Q: The target is a DUF3788 domain-containing protein from Bacillota: MENIKREELEKLVEIDKVNTFYNIVNEITKLYDMEQVWNNGGKKWTYEYKFRKSGKTLCAFYFKDNTLGFMIIFGKDERSKLEEIRNELSSDVLETYDNAQTYHDGKWVMFDITDNSILEDLKKLLLIKRKPNRK

The starting binder is: SEKVVQEVLLDMAEITLDVKNMVDDSPANQKGIQELFAISKELHERGGELSDEETLALLRKKKKKAKEILAAN

Predicted starting complex, target first:
């Protein structure tokens, strides 16, 4: 799928969420030199936006009507690393993490993004999956 | 080989997520989705009993099934 323009995102979510999306993408881009790819969101979502490198996904954003989501999948070792930093994470982030389902192939954690309030926690979670390769 | 298995598991998580997002649970898809989850259930229930080779074989089977479902949708 080709690049999705701001106007298309504004049809789905409030302008504040569109601005939050671009801000979080910019912050991740400052830390990670990775492919950024728009995809069809399928039956459940309208759009998917992934950060990928060497066939591996760091994280993904999801858009649908009135909703902006942010997905991280945690493998076995990554979940152990999260427990080491649990005290550094906010209660809202931990509640979302703890309530997420763990499957054989990973723990699928979806955050509902409304503003930039959890951005610093998201950066800590991304660091568990991959060290920054920019800066 | 545990590191290889963990890498395959994470790749499979992405493909499984694609099935969950792209494929509805209509009657046309129900059998395929049930077969996919049956493989995941076997991996979960028998994980401690399986060799790395057996685990990789089930993961390849899961990957093949997921791709068949995606291609049909």
């Amino acid at each position: 799928m080709e690049n999705i323009k701001r106007e298309e995102l504004e049809k789905l979510v409030e302008i504040d969420k569109v601005n939050t999306f671009y801000n979080i993408v910019n912050e991740i881009t400052k830390l990670y030199d990775m492919e950024q790819v728009w995809n069809n969101g399928g039956k459940k979502w309208t759009y998917e936006y992934k950060f990928r490198k060497s066939g591996k996904t760091l994280c993904a954003f999801y858009f649908k009507d009135n909703t902006l989501g942010f997905m991280i999948i945690f493998g076995k070792d990554e979940r152990s690393k999260l427990e080491e930093i649990r005290n550094e994470l906010s209660s809202d982030v931990l509640e979302t993490y703890d309530n997420a389902q763990t499957y054989h192939d990973g723990k699928w954690v979806m955050f509902d993004i409304t503003d930039n309030s959890i951005l610093e926690d998201l950066k800590k979670l991304l660091l568990i999956k991959r060290k920054p390769n920019r800066k | 080989s545990e590191k290889v298995v963990q890498e395959v598991l994470l790749d499979m998580a992405e493909i499984t997520l694609d099935v969950k997002n792209m494929v509805d649970d209509s009657p046309a898809n129900q059998k395929g989705i049930q077969e996919l989850f049956a493989i995941s259930k076997e991996l979960h229930e028998r994980g401690g009993e399986l060799s790395d080779e057996e685990t990789l074989a089930l993961l390849r089977k899961k990957k093949k099934k997921a791709k068949e479902i995606l291609a049909a949708n």

A: All structures and binding effects discussed here are computed rather than measured.

Q: Binder Glu14 forms salt bridges with target Lys50 and Arg52 and a hydrogen bond with Thr57. Is p.Glu14Lys predicted to strengthen or weaken binding?

A: Predicted to weaken it, so the starting binder remains the template, the best design so far. No reliable pose emerges, but lysine would plausibly repel those positive neighbours.

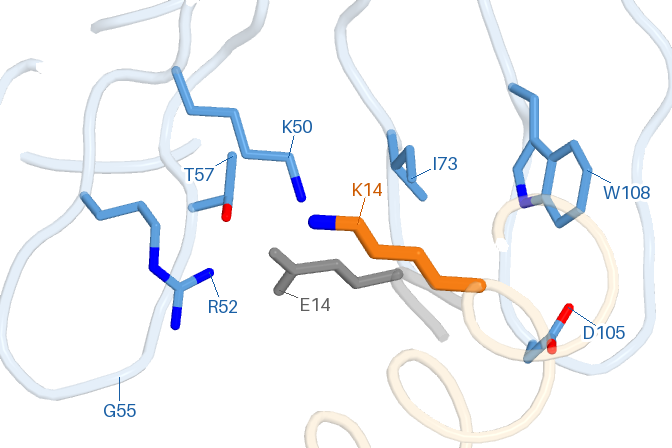
p.Glu14Lys on the earlier pose, old side chain gray and new orange, with target Lys50, Arg52 and Thr57 in blue. Each close-up shows one of several predicted models, with close polar atoms joined by dashes; the description keeps to bonds found in a majority of the models.

Q: Binder Asn21 makes backbone hydrogen bonds with target Lys43 and Lys44. Explain what p.Asn21Tyr does.

A: It impairs predicted binding and is dropped. The binder's placement becomes uncertain; perhaps the ring is too bulky beside that loop.

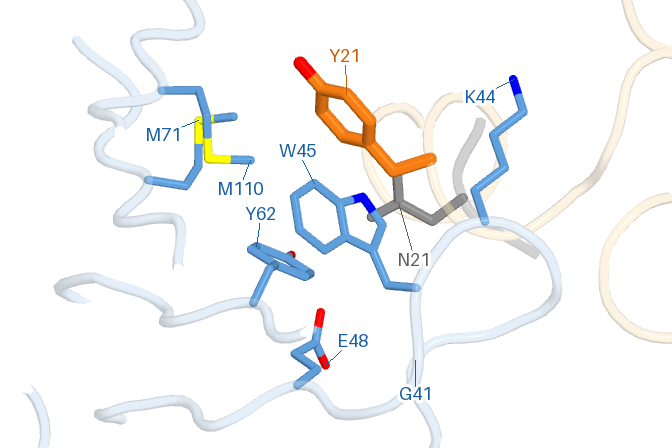
p.Asn21Tyr with target Lys44, Trp45 and Tyr62.

Q: Binder Ala13 rests against target Ile73 and Asp105, and binder Leu43 against target His104. Is p.Ala13Leu/p.Leu43Asn bad news?

A: Yes, predicted binding suffers, and the template stays. Without a dependable pose, crowding at 13 and lost hydrophobic contact at 43 are both possible.

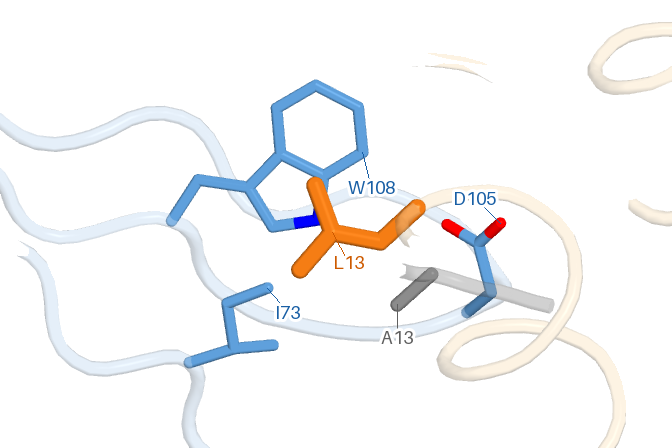
p.Ala13Leu on the earlier pose, with target Ile73, Asp105 and Trp108.

Q: Binder Met12 grazes target Asp105, while binder Glu14 pairs with target Lys50 and Arg52. Does p.Met12Ile/p.Glu14Trp strengthen or weaken binding?

A: It is predicted to strengthen it greatly, and becomes the template. Ile12 still only grazes Asp105, but Trp14 lies against target Lys50, Thr57, Cys59, Ala60, Met71 and Ile73. Binder Leu10 also gains target Ile73. Covering this largely nonpolar patch probably outweighs the lost salt bridges, though this design doesn't separate the substitutions.

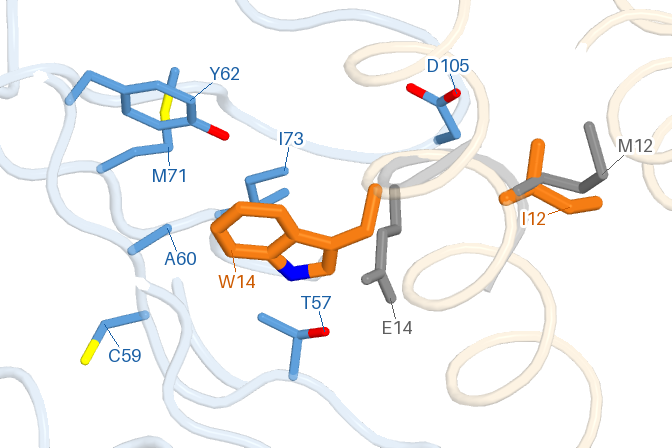
p.Met12Ile/p.Glu14Trp with target Cys59, Ala60, Met71, Ile73 and Asp105.

Q: Binder Thr55, in helix 3, has no lasting target contact. What does p.Thr55Val do?

A: It greatly enhances predicted binding and is carried forward. Val55 makes no lasting contact either, but binder Asn21, Asp25 and Phe37 gain target Trp45, Lys44 and Tyr103, respectively. Valine may act indirectly, by settling the binder's helices.

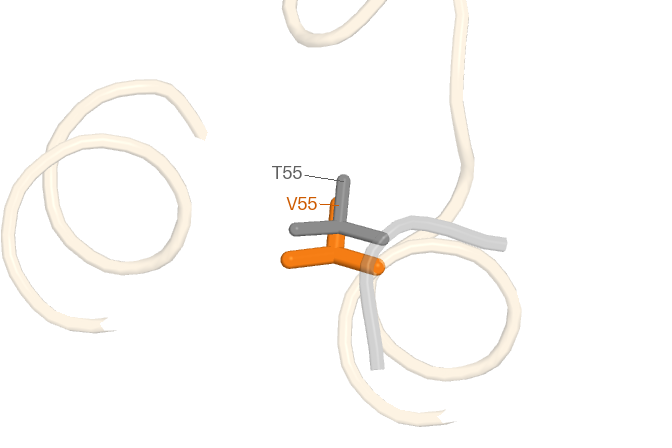
p.Thr55Val, with the old binder laid onto the new pose.

Q: Binder His44, in helix 2, touches and hydrogen-bonds to target His104. Is p.His44Tyr bad news?

A: Yes, modelled binding suffers, so histidine stays. Tyrosine keeps the contact but loses the hydrogen bond, and binder Leu10 leaves target Ile73. The longer side chain may fit poorly.

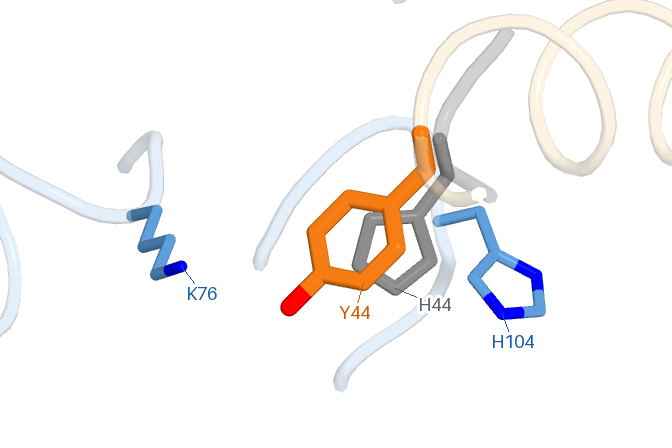
p.His44Tyr with target Lys76 and His104.

Q: Binder Gln6, early in helix 1, brushes target Lys76. Is p.Gln6Gly predicted to strengthen or weaken binding?

A: To weaken it greatly, so it is discarded. Gly6 has no steady partner, and the salt bridge to target Lys56 shifts from binder Asp11 to Glu7. Flexible glycine may loosen the helix.

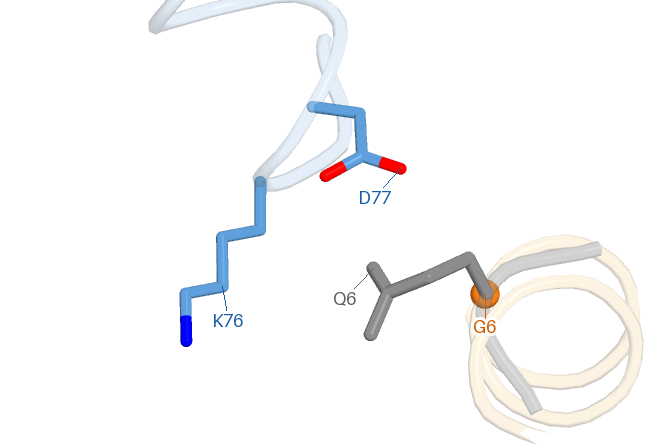
p.Gln6Gly with target Lys76 and Asp77.

Q: Binder Ala13 still sits against target Ile73 and Asp105. Explain what p.Ala13Phe does.

A: It impairs predicted binding, so alanine stays. The ring adds target Gly75 and Gly106, but binder Leu9 and Leu10 lose target Asp105 and Ile73, respectively. Bulk here seems to displace its neighbours.

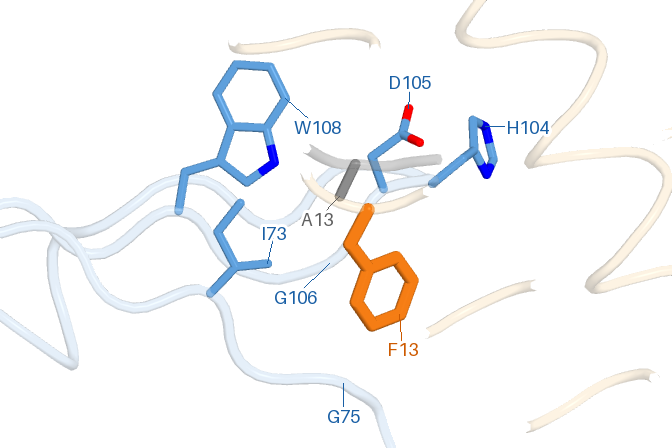
p.Ala13Phe with target Ile73, Gly75, Asp105 and Gly106.

Q: Binder Asp25, in a loop, forms a salt bridge with target Lys44. Is p.Asp25Pro bad news?

A: Yes, predicted binding suffers badly, and the template stands. Proline holds no target contact, and the binder docks differently. Losing the charge or constraining the loop could be responsible.

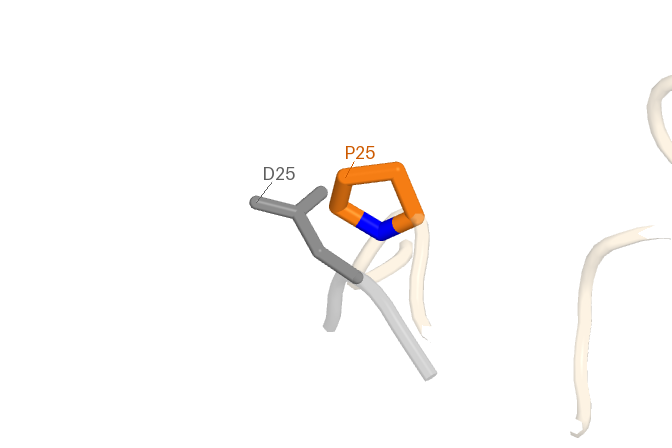
p.Asp25Pro, with the old binder laid onto the new pose.

Q: Binder Ile12 skims target Asp105, and binder Lys64, in helix 3, has no steady target partner. Does p.Ile12Met/p.Lys64Arg strengthen or weaken binding?

A: It is predicted to strengthen it, giving a new template. Met12 likewise skims Asp105 and Arg64 finds no target partner, so the contacts don't explain the gain.

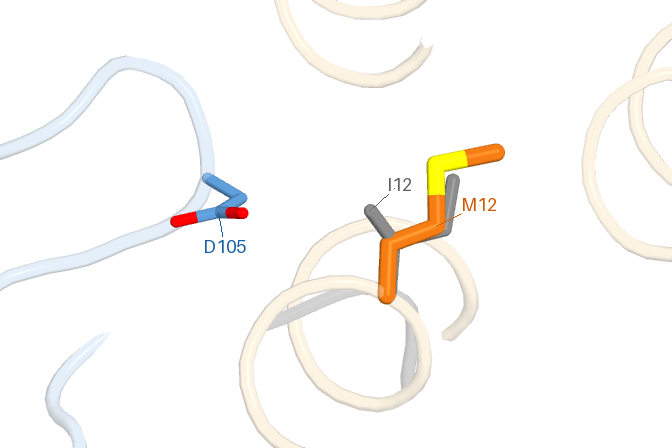
p.Ile12Met with target Asp105.

Q: Binder His44 still hydrogen-bonds to target His104. What does p.His44Ser do?

A: It leaves predicted binding about unchanged and isn't adopted. Serine touches His104 and bonds to its backbone. Alongside tyrosine's result, this suggests a hydrogen bond matters more than a ring.

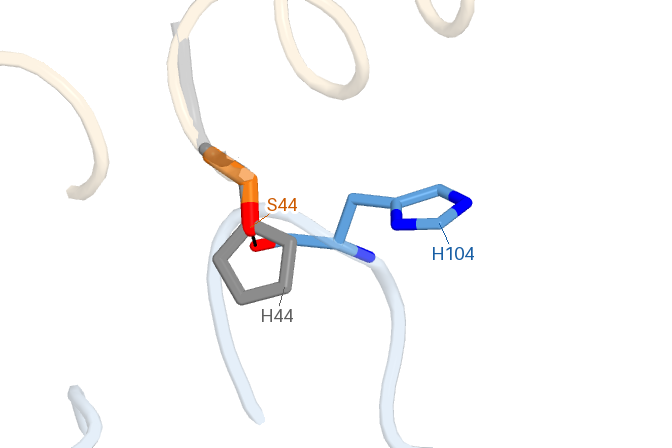
p.His44Ser with target His104.

Q: Binder Ala13 meets target Ile73, Asp105 and Trp108, while binder Asn21 holds target Lys43, Lys44 and Trp45. Is p.Ala13Met/p.Asn21Tyr bad news?

A: Yes, predicted binding falls sharply, and neither is kept. No trustworthy pose results. Both add bulk where larger residues have already fared poorly, but their shares are unknown.

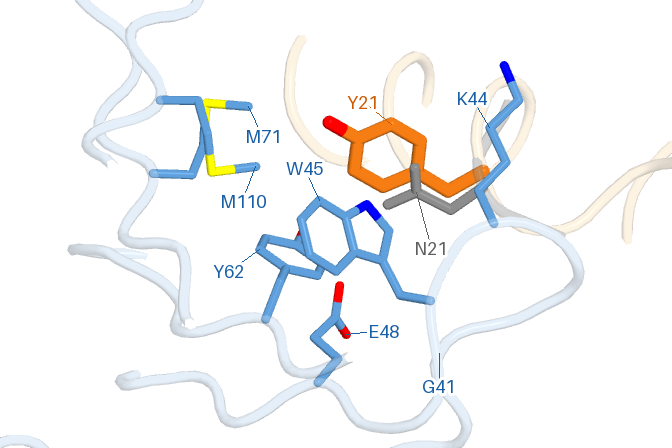
p.Asn21Tyr with target Lys44, Trp45 and Tyr62.

Q: Binder Lys41, in helix 2, leans on target His104. Is p.Lys41Glu predicted to strengthen or weaken binding?

A: Neither; predicted binding stays about the same, and lysine remains. Glutamate keeps the contact, suggesting charge matters little here. Binder His44 loses its hydrogen bond, so that bond alone probably doesn't explain the Tyr44 result.

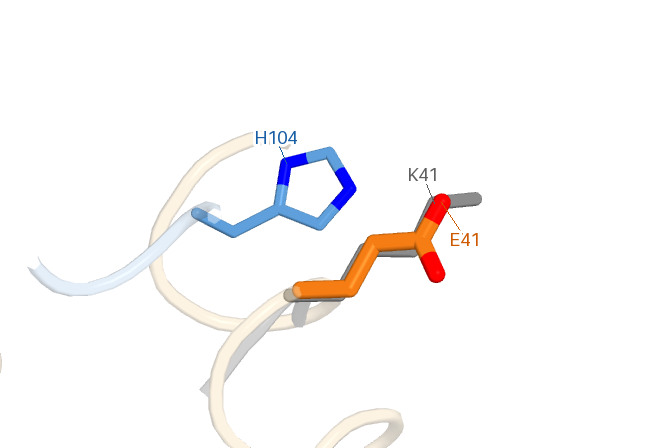
p.Lys41Glu with target His104.

Q: Binder Asp18 pairs with target Lys50 near target Glu48, and binder Phe37 touches target Tyr103 and Trp108. Explain what p.Asp18Ser/p.Phe37Asn does.

A: It leaves computed binding roughly unchanged, and the template stays. Neither new residue keeps a steady target contact. Relief of repulsion from Glu48 may offset the losses, or those contacts may contribute little.

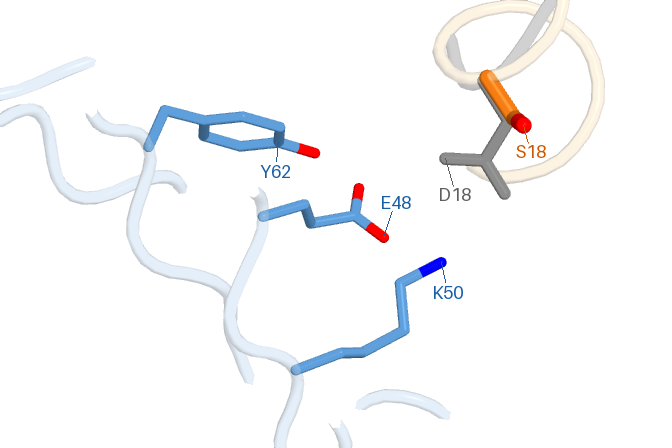
p.Asp18Ser with target Glu48, Lys50 and Tyr62.

Q: Binder Glu7 just reaches target Lys56, which forms a salt bridge with binder Asp11. Is p.Glu7Asp/p.Asp11Asn bad news?

A: No, the prediction is neutral, and the template holds. Asn11 only brushes target Gly55, while Asp7 takes over the bridge, which likely compensates.

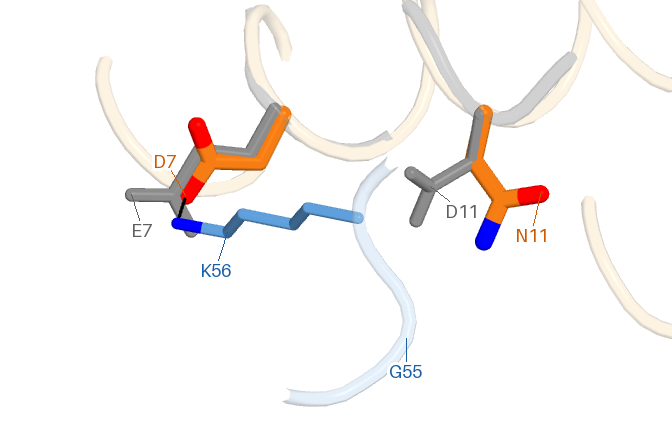
p.Glu7Asp/p.Asp11Asn with target Gly55 and Lys56.

Q: Binder Met22 touches target Gly42, and binder Ser40 hydrogen-bonds to target Asp105. Does p.Met22Gln/p.Ser40Leu strengthen or weaken binding?

A: It is predicted to weaken it and is dropped. Gln22 bonds to the backbone of target Asn40, and Leu40 meets target His104. Asp105 loses both the serine bond and its salt bridge with binder Lys62, a plausible cost, though either substitution could be responsible.

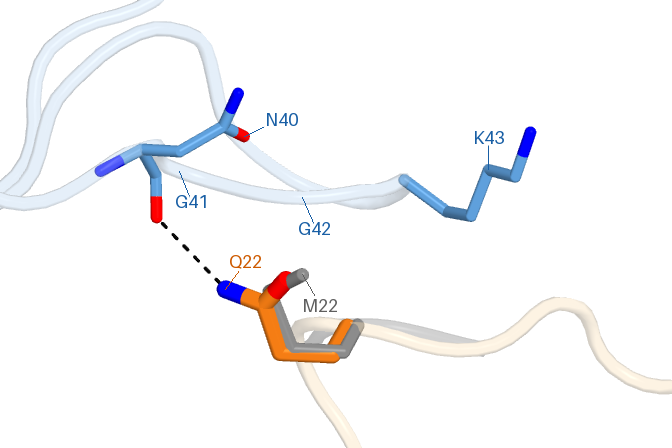
p.Met22Gln with target Asn40, Gly41 and Gly42.

Q: Binder Arg64 has no lasting target contact. What does p.Arg64Lys do?

A: It leaves predicted binding about the same, so arginine stays. Lysine has no target partner either. This suggests that restoring Met12 drives the earlier paired gain, perhaps because methionine suits a helix better than branched isoleucine.

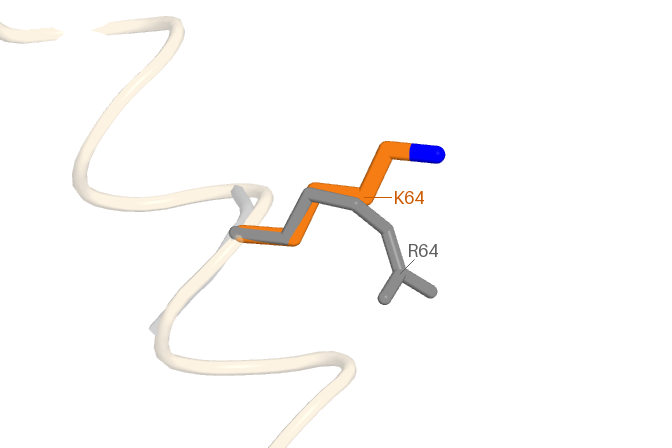
p.Arg64Lys, with no target residue near enough to draw.

Q: Which design is best overall?

A: The template carrying p.Glu14Trp/p.Thr55Val/p.Lys64Arg, with a confidently modelled interface and far better predicted binding than the start: SEKVVQEVLLDMAWITLDVKNMVDDSPANQKGIQELFAISKELHERGGELSDEEVLALLRKKKRKAKEILAAN

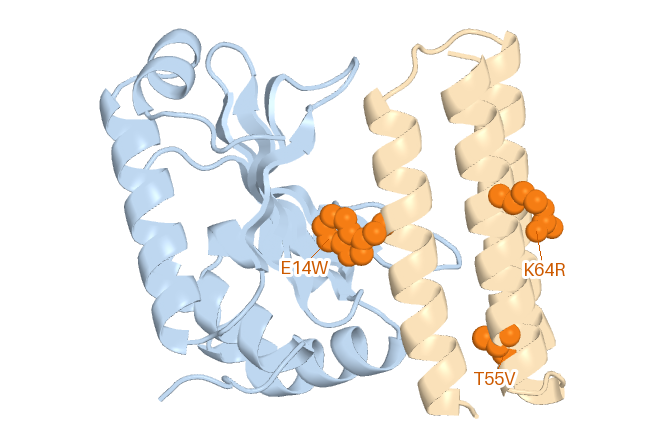
The final complex, target pale blue and binder pale orange, with side chains that differ from the start as orange spheres.

Q: What does this target want from a binder?

A: The predictions favor a hydrophobic face on binder helix 1: a large aromatic at 14 over target Cys59, Ala60, Met71 and Ile73, flanked by binder Leu10 and Leu17, with a small alanine at 13. Compact Asn21 holds the backbone of the target's Lys43 loop, and an acid at binder 7 or 11 pairs with target Lys56.

Elsewhere on the binder, they favor polar Ser40 and positive Lys62 facing target Asp105, histidine or serine at 44 facing target His104, and Val55 and probably Met12 as indirect support. They disfavor lysine at 14, bulk at 13, tyrosine at 21 or 44, glycine at 6 and proline at 25.